How does a small protein grip a surface where oily side chains lie among lysines, arginines and aspartates? It has to cover the nonpolar patches while leaving nearby charges paired or in water. That is the problem at this largely helical site on a phage integrase central domain-containing protein from Bartonella.

Target sequence: MRNLRYLKDIALDAFESRKAELKGDGKAGDWFSPLRLYILPKLGCLPVSEITQTDIRNTLAPIWHAKAATAYRALNRLNLCLKHAAALGLDVDLQATEKAQALLGKQRHKT

Starting minibinder: MSIEELLKLIENELIKTKGKPEKSVKRFIDKLRKEMKEYEADISVLEELVSYIKEGRTDFLLID

The two are predicted to dock like this:
């Protein structure tokens, strides 16, 4: 049985649940990509209950404006992981990604 | 270090991991190269991955 306390474990469990839905469309690998590249290296070892909007803001700030579409995909995929954790009965702030987005501001890509 | 040099470094570190077939590691590197293009990943993303792999944090990489 997996340890379903840390974000990395939640992400893996969410991905396993999604594989059946994705096999017909052939996109299983792409689902996990933003998490692997931008989220889990920084946040994967945190208990999902301890993830705050500040953690998410700090993780995405370096790419929020320069790589706007990629950053938004990463934020949304993280949000799906938090929703998955809540569905499992874990204590998680379902507004953390929304709060982080408010702290990061609008993505006005004019650089 | 270049993107290809970092990818080779990641490949070599992962091959050292017992129970990881070289063929599976090479497939992962190919997938990672494609992901970098699609998700705008740069050298800093790879440098961070190298650091975590050297710490033994490989479970979230999904190497089959």
């Amino acid at each position: 049985m997996r340890n379903l306390r840390y974000l990395k474990d939640i992400a893996l469990d969410a991905f396993e649940s999604r594989k059946a839905e994705l096999k017909g469309d052939g996109k299983a690998g792409d689902w996990f990509s933003p998490l692997r590249l931008y989220i889990l290296p920084k946040l994967g070892c945190l208990p999902v209950s301890e993830i705050t909007q500040t953690d998410i803001r700090n993780t995405l700030a370096p790419i929020w404006h320069a790589k706007a579409a990629t950053a938004y995909r990463a934020l949304n995929r993280l949000n799906l992981c938090l929703k998955h954790a809540a569905a499992l009965g874990l204590d998680v702030d379902l507004q953390a990604t929304e709060k982080a987005q408010a702290l990061l501001g609008k993505q006005r890509h004019k650089t | 270090m270049s993107i290809e040099e970092l990818l080779k470094l990641i490949e070599n570190e992962l091959i050292k991991t017992k129970g990881k077939p070289e063929k599976s590691v090479k497939r992962f590197i190919d997938k990672l190269r494609k992901e970098m293009k699609e998700y705008e990943a740069d050298i800093s993303v790879l440098e961070e991955l190298v650091s975590y792999i050297k710490e033994g944090r490989t479970d979230f990489l999904l190497i089959d």

All structures and binding outcomes here are computed predictions, not laboratory measurements. Each mutant is made from the current lead, initially the starting binder, and compared with it.

Do leucine 61 to lysine and leucine 62 to valine help or harm binding?

Result: They greatly harm predicted binding. In the lead's terminal loop, Leu61 makes a backbone hydrogen bond to target Arg36, and Leu62 nestles against target Leu12, Phe15 and Phe32. Valine may be too short for that patch, but the mutant has no reliable pose and either substitution could be responsible.

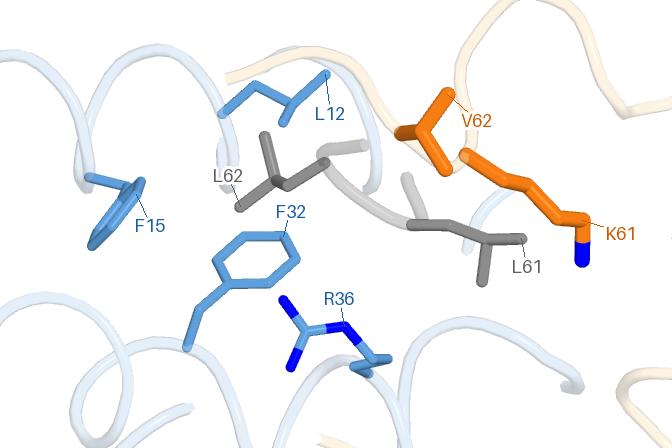
Lys61 and Val62 overlaid on the lead's pose near target Leu12, Phe15, Phe32 and Arg36, with old side chains gray, new ones orange and target residues blue. These views use one predicted model apiece and draw its polar contacts as dashes; some don't hold up in repeat predictions, and the text doesn't count them.

Does the binder gain or lose affinity with glutamate 48 to asparagine and phenylalanine 60 to isoleucine?

Result: It gains predicted affinity and becomes the current lead. Position 48, in helix 3, gives up a salt bridge to target Lys42. Loop residue 60 keeps target Leu40, trades Lys8 for Pro41 and adds a backbone hydrogen bond to Arg36. A better-seated loop may outweigh the lost bridge, though neither substitution is tested alone.

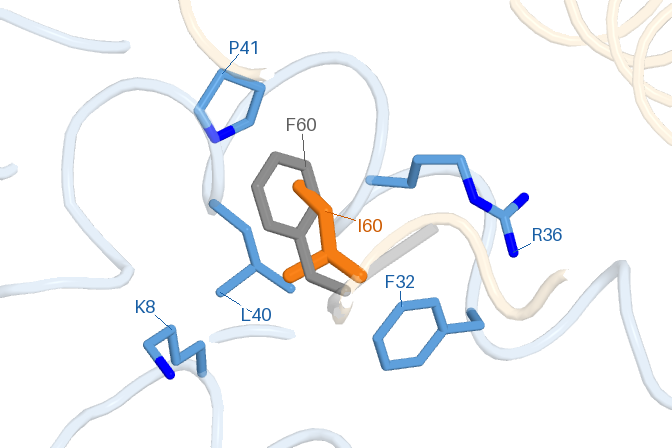
Phenylalanine 60 to isoleucine, with target Lys8, Phe32, Arg36, Leu40 and Pro41.

Are tyrosine 39 to phenylalanine and valine 45 to alanine predicted to strengthen or weaken binding?

Result: They are predicted to weaken it sharply. Binder Tyr39, in helix 2, lies against target Ser33, Pro34 and Leu37 and hydrogen-bonds to Asp30 and Arg73. Binder Val45, in helix 3, covers target Leu37 and Tyr38. The mutant cannot be placed confidently, leaving the cause open.

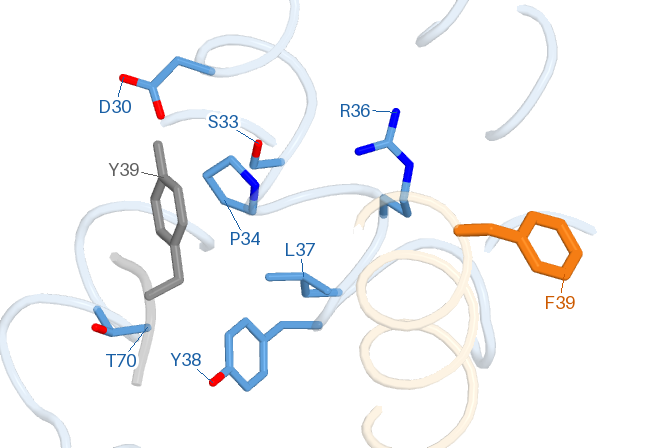
Tyrosine 39 to phenylalanine, overlaid on the lead's pose near target Asp30, Pro34 and Leu37.

Does leucine 62 to phenylalanine impair binding?

Result: Yes, predicted binding is impaired. Unlike leucine, the ring finds no lasting hold on target Leu12, Phe15 or Phe32, and contacts gained elsewhere do not compensate. This patch seems to select for shape as well as oiliness.

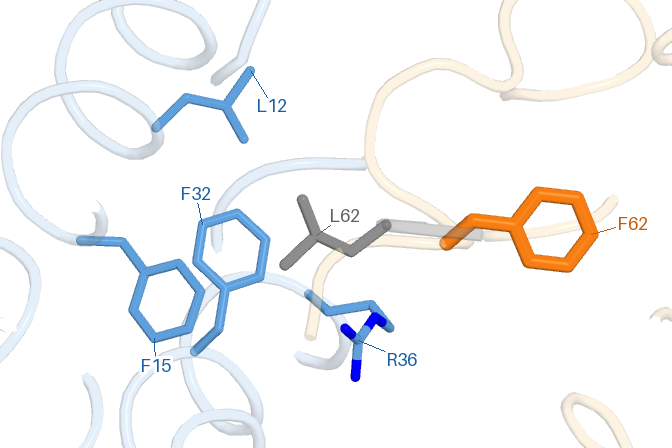
Leucine 62 to phenylalanine, with target Leu12, Phe15 and Phe32.

What does leucine 46 to alanine do to binding strength?

Result: Predicted strength increases, and this mutant becomes the current lead. Neither side chain at this helix 3 position steadily touches the target, but binder Glu35 gains contact with target Leu37. Any benefit is probably indirect, perhaps through resettling of the helices.

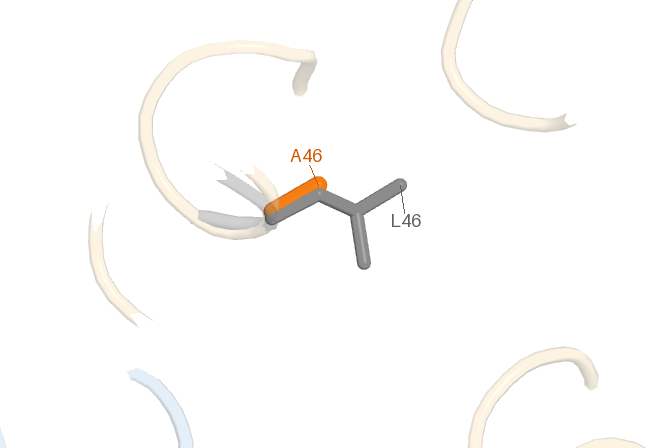
Leucine 46 to alanine, with no target residue near enough to draw.

Do glutamate 35 to leucine and aspartate 42 to glutamine help or harm?

Result: They harm predicted binding severely, leaving no dependable pose. In the lead, Glu35 of helix 2 hydrogen-bonds to target Ser33 and pairs with Arg36, while the binder's loop residue Asp42 pairs with target Lys67. Removing both acids plausibly spoils the match to this basic surface.

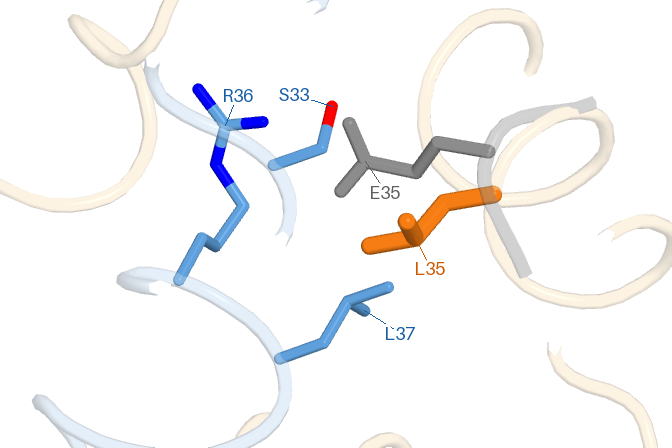
Glutamate 35 to leucine, overlaid on the lead's pose near target Ser33, Arg36 and Leu37.

Is affinity gained or lost with aspartate 59 to arginine?

Result: Much predicted affinity is lost. The binder's loop residue Asp59 forms a salt bridge with target Lys8, despite lying near target Asp9. Arginine probably turns that attraction into repulsion, although no trustworthy pose emerges to show it.

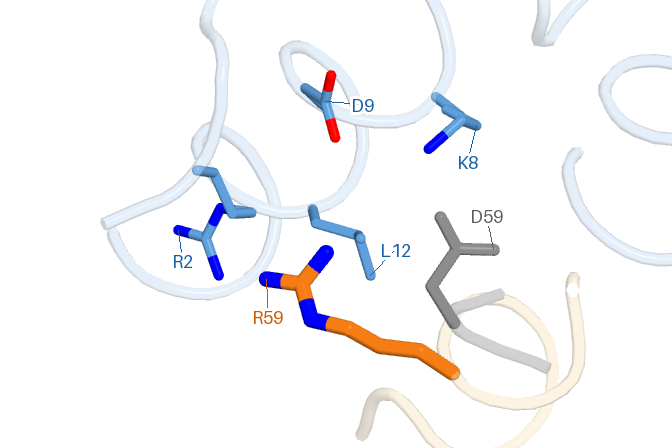
Aspartate 59 to arginine, overlaid on the lead's pose near target Arg2, Lys8 and Asp9.

Is glutamate 40 to lysine expected to strengthen or weaken binding?

Result: It is expected to weaken it. Binder Glu40, in the loop after helix 2, hydrogen-bonds to target Thr70 and makes backbone bonds with Tyr38 and Lys67. Lysine only grazes Lys67, perhaps repelled by it, and binder residues 39 and 41 also lose their backbone bonds to target Tyr38.

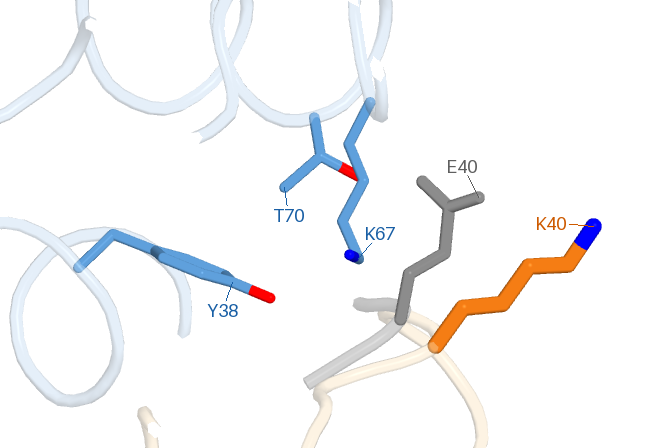
Glutamate 40 to lysine, with target Tyr38, Lys67 and Thr70.

Does alanine 41 to glutamate impair binding?

Result: Yes, modelled binding is badly impaired, with no convincing pose. Binder Ala41 sits close enough to target Tyr38 for a backbone hydrogen bond, so this loop may lack room for a longer, charged side chain.

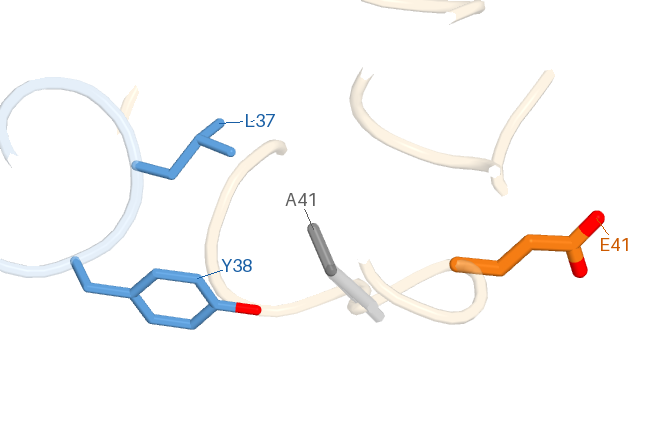
Alanine 41 to glutamate, overlaid on the lead's pose near target Leu37 and Tyr38.

How do phenylalanine 28 to tryptophan and glutamate 40 to asparagine affect binding strength?

Result: Predicted strength falls steeply. In the lead, Phe28 of helix 2 only brushes target Arg36, whereas Glu40 engages target Tyr38, Lys67 and Thr70. Either a disturbed loop or tryptophan's bulk could explain why the mutant cannot be reliably placed.

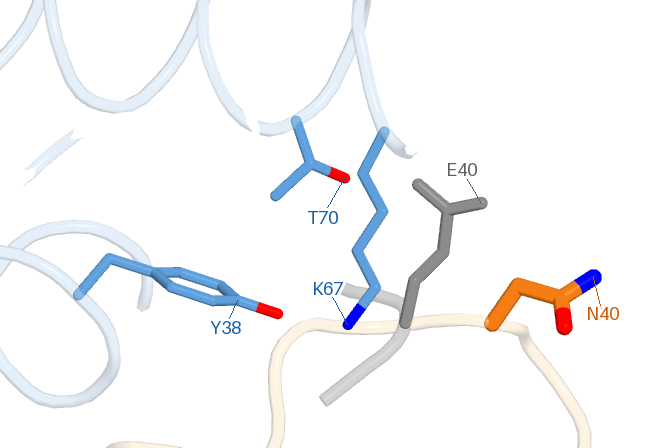
Glutamate 40 to asparagine, overlaid on the lead's pose near target Tyr38, Lys67 and Thr70.

Do tyrosine 39 to threonine and tyrosine 52 to isoleucine help or harm?

Result: They do great harm to predicted binding. Ile52, in helix 3, preserves the contact with target Pro41. Thr39 reaches target Tyr38 and Thr70 but abandons Asp30, Ser33, Pro34, Leu37 and Arg73, and binder Glu40 loses hydrogen bonds. The missing ring at 39 is the likelier cause, though it is not isolated.

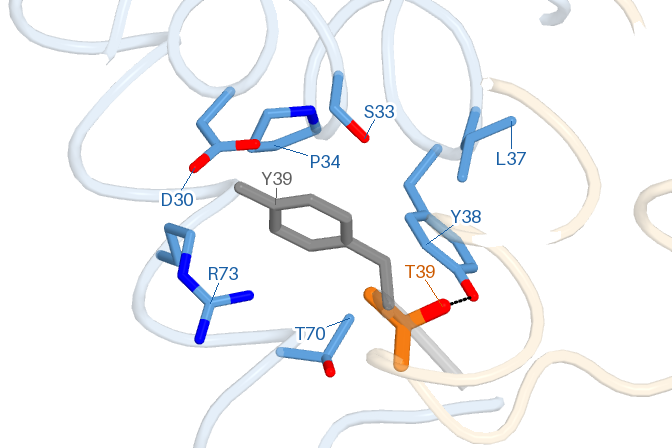
Tyrosine 39 to threonine, with target Pro34, Leu37, Tyr38 and Thr70.

Does the binder gain or lose affinity with tyrosine 39 to phenylalanine and aspartate 64 to asparagine?

Result: It gains predicted affinity and becomes the current lead. Phe39 retains the ring's packing and rests against target Asp30 instead of hydrogen-bonding to it. Terminal residue 64 has no stable target contact before or after, and the credit cannot be divided. The hydroxyl appears dispensable, which casts suspicion on valine 45 to alanine in the earlier Phe39 mutant.

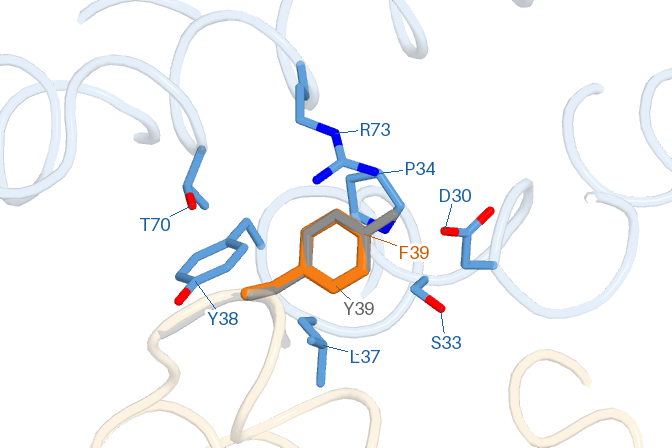
Tyrosine 39 to phenylalanine, with target Asp30, Pro34, Leu37 and Arg73.

Is glutamate 35 to aspartate predicted to strengthen or weaken binding?

Result: Neither; predicted binding stays about the same, and the lead stands. The shorter acid keeps its hydrogen bond to target Ser33 but lets go of Arg36 and Leu37, suggesting that the salt bridge is not essential.

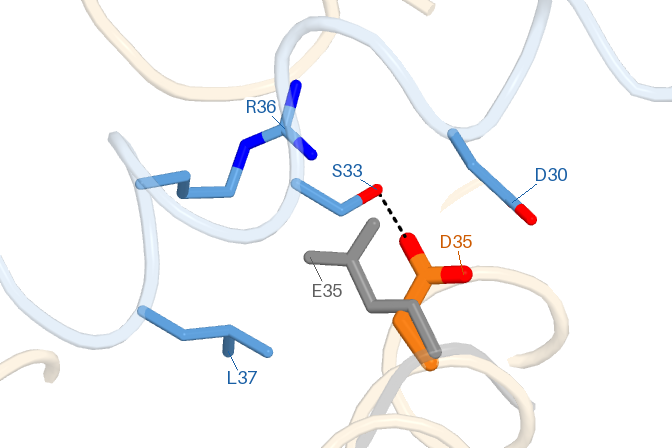
Glutamate 35 to aspartate, with target Asp30, Ser33, Arg36 and Leu37.

Do glutamate 35 to aspartate and arginine 57 to tyrosine impair binding?

Result: Yes, predicted binding suffers. Here Asp35 holds both target Ser33 and Arg36, while loop residue 57 keeps target Cys45 and adds Lys8. Since Asp35 alone is neutral, tyrosine is the likely cause, but the contacts do not show why.

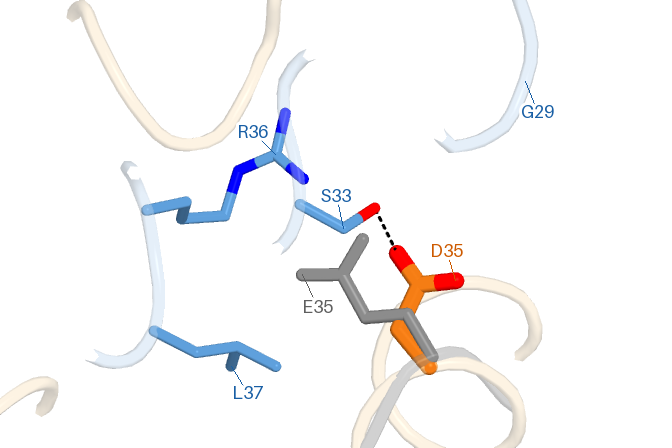
Glutamate 35 to aspartate, with target Gly29, Ser33, Arg36 and Leu37.

What is the impact of aspartate 42 to glutamate and leucine 61 to lysine?

Result: Computed binding strength drops greatly, and the pose becomes uncertain. The lead's Asp42 pairs with target Lys67, while its Leu61 only skims target Arg36. A longer acid might misalign the pair, or lysine might be repelled by Arg36.

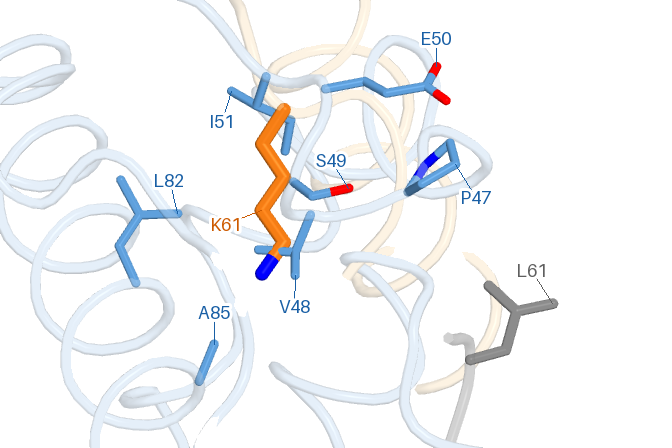
Leucine 61 to lysine, overlaid on the lead's pose, with target Pro47, Val48, Ser49 and Glu50.

Do the binder substitutions aspartate 30 to lysine and glutamate 35 to aspartate help or harm?

Result: Neither, really; predicted binding is similar, so the lead is kept. Binder position 30, in helix 2, makes no lasting target contact with either charge, and Asp35 again holds target Ser33 without the bridge to Arg36.

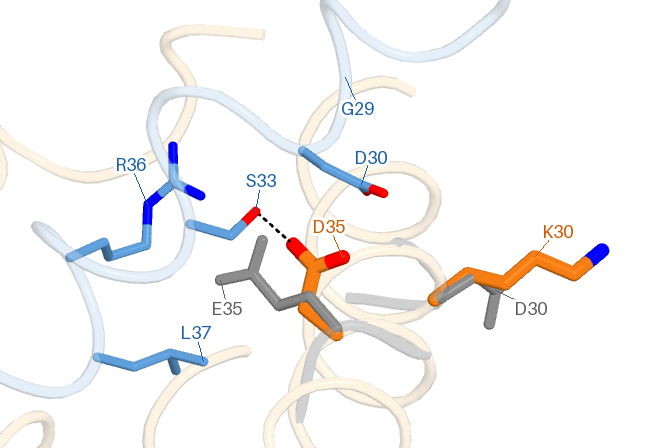
Binder substitutions Lys30 and Asp35, with target Asp30, Ser33, Arg36 and Leu37.

The best design overall carries Ala46, Asn48, Ile60, Phe39 and Asn64, and is predicted to bind far better than the start.

Final sequence: MSIEELLKLIENELIKTKGKPEKSVKRFIDKLRKEMKEFEADISVAENLVSYIKEGRTDILLIN

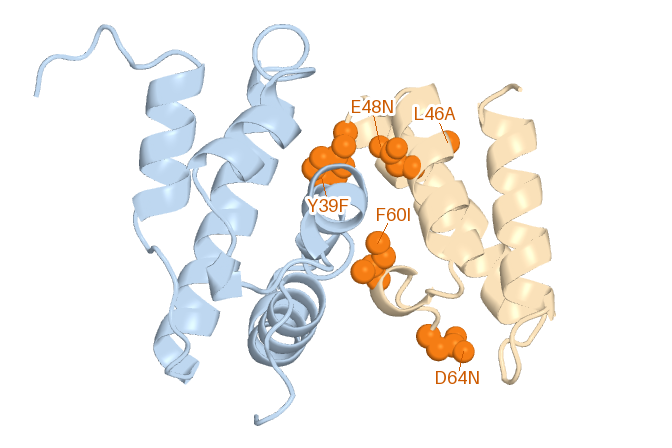
The final complex, with the target pale blue, the binder pale orange and side chains that differ from the start as orange spheres.

What does this target want from a binder?

The predictions favor an aromatic ring at binder position 39 over target Pro34 and Leu37, with binder Val45 covering target Leu37 and Tyr38. They favor leucine at 62 against target Leu12, Phe15 and Phe32, and accommodate isoleucine at 60 beside target Leu40 and Pro41. Around this packing, they favor binder acids: 35, of either length, by target Ser33, 40 and 42 by target Lys67, and 59 by target Lys8. Alanine suits both the close backbone approach at 41 and position 46 outside the interface.

They disfavor positive charge at 40 or 59, glutamate at 41 and phenylalanine at 62. Paired substitutions also warn, less certainly, against shrinking 39 to threonine or 45 to alanine, and against tyrosine at 57 or lysine at 61.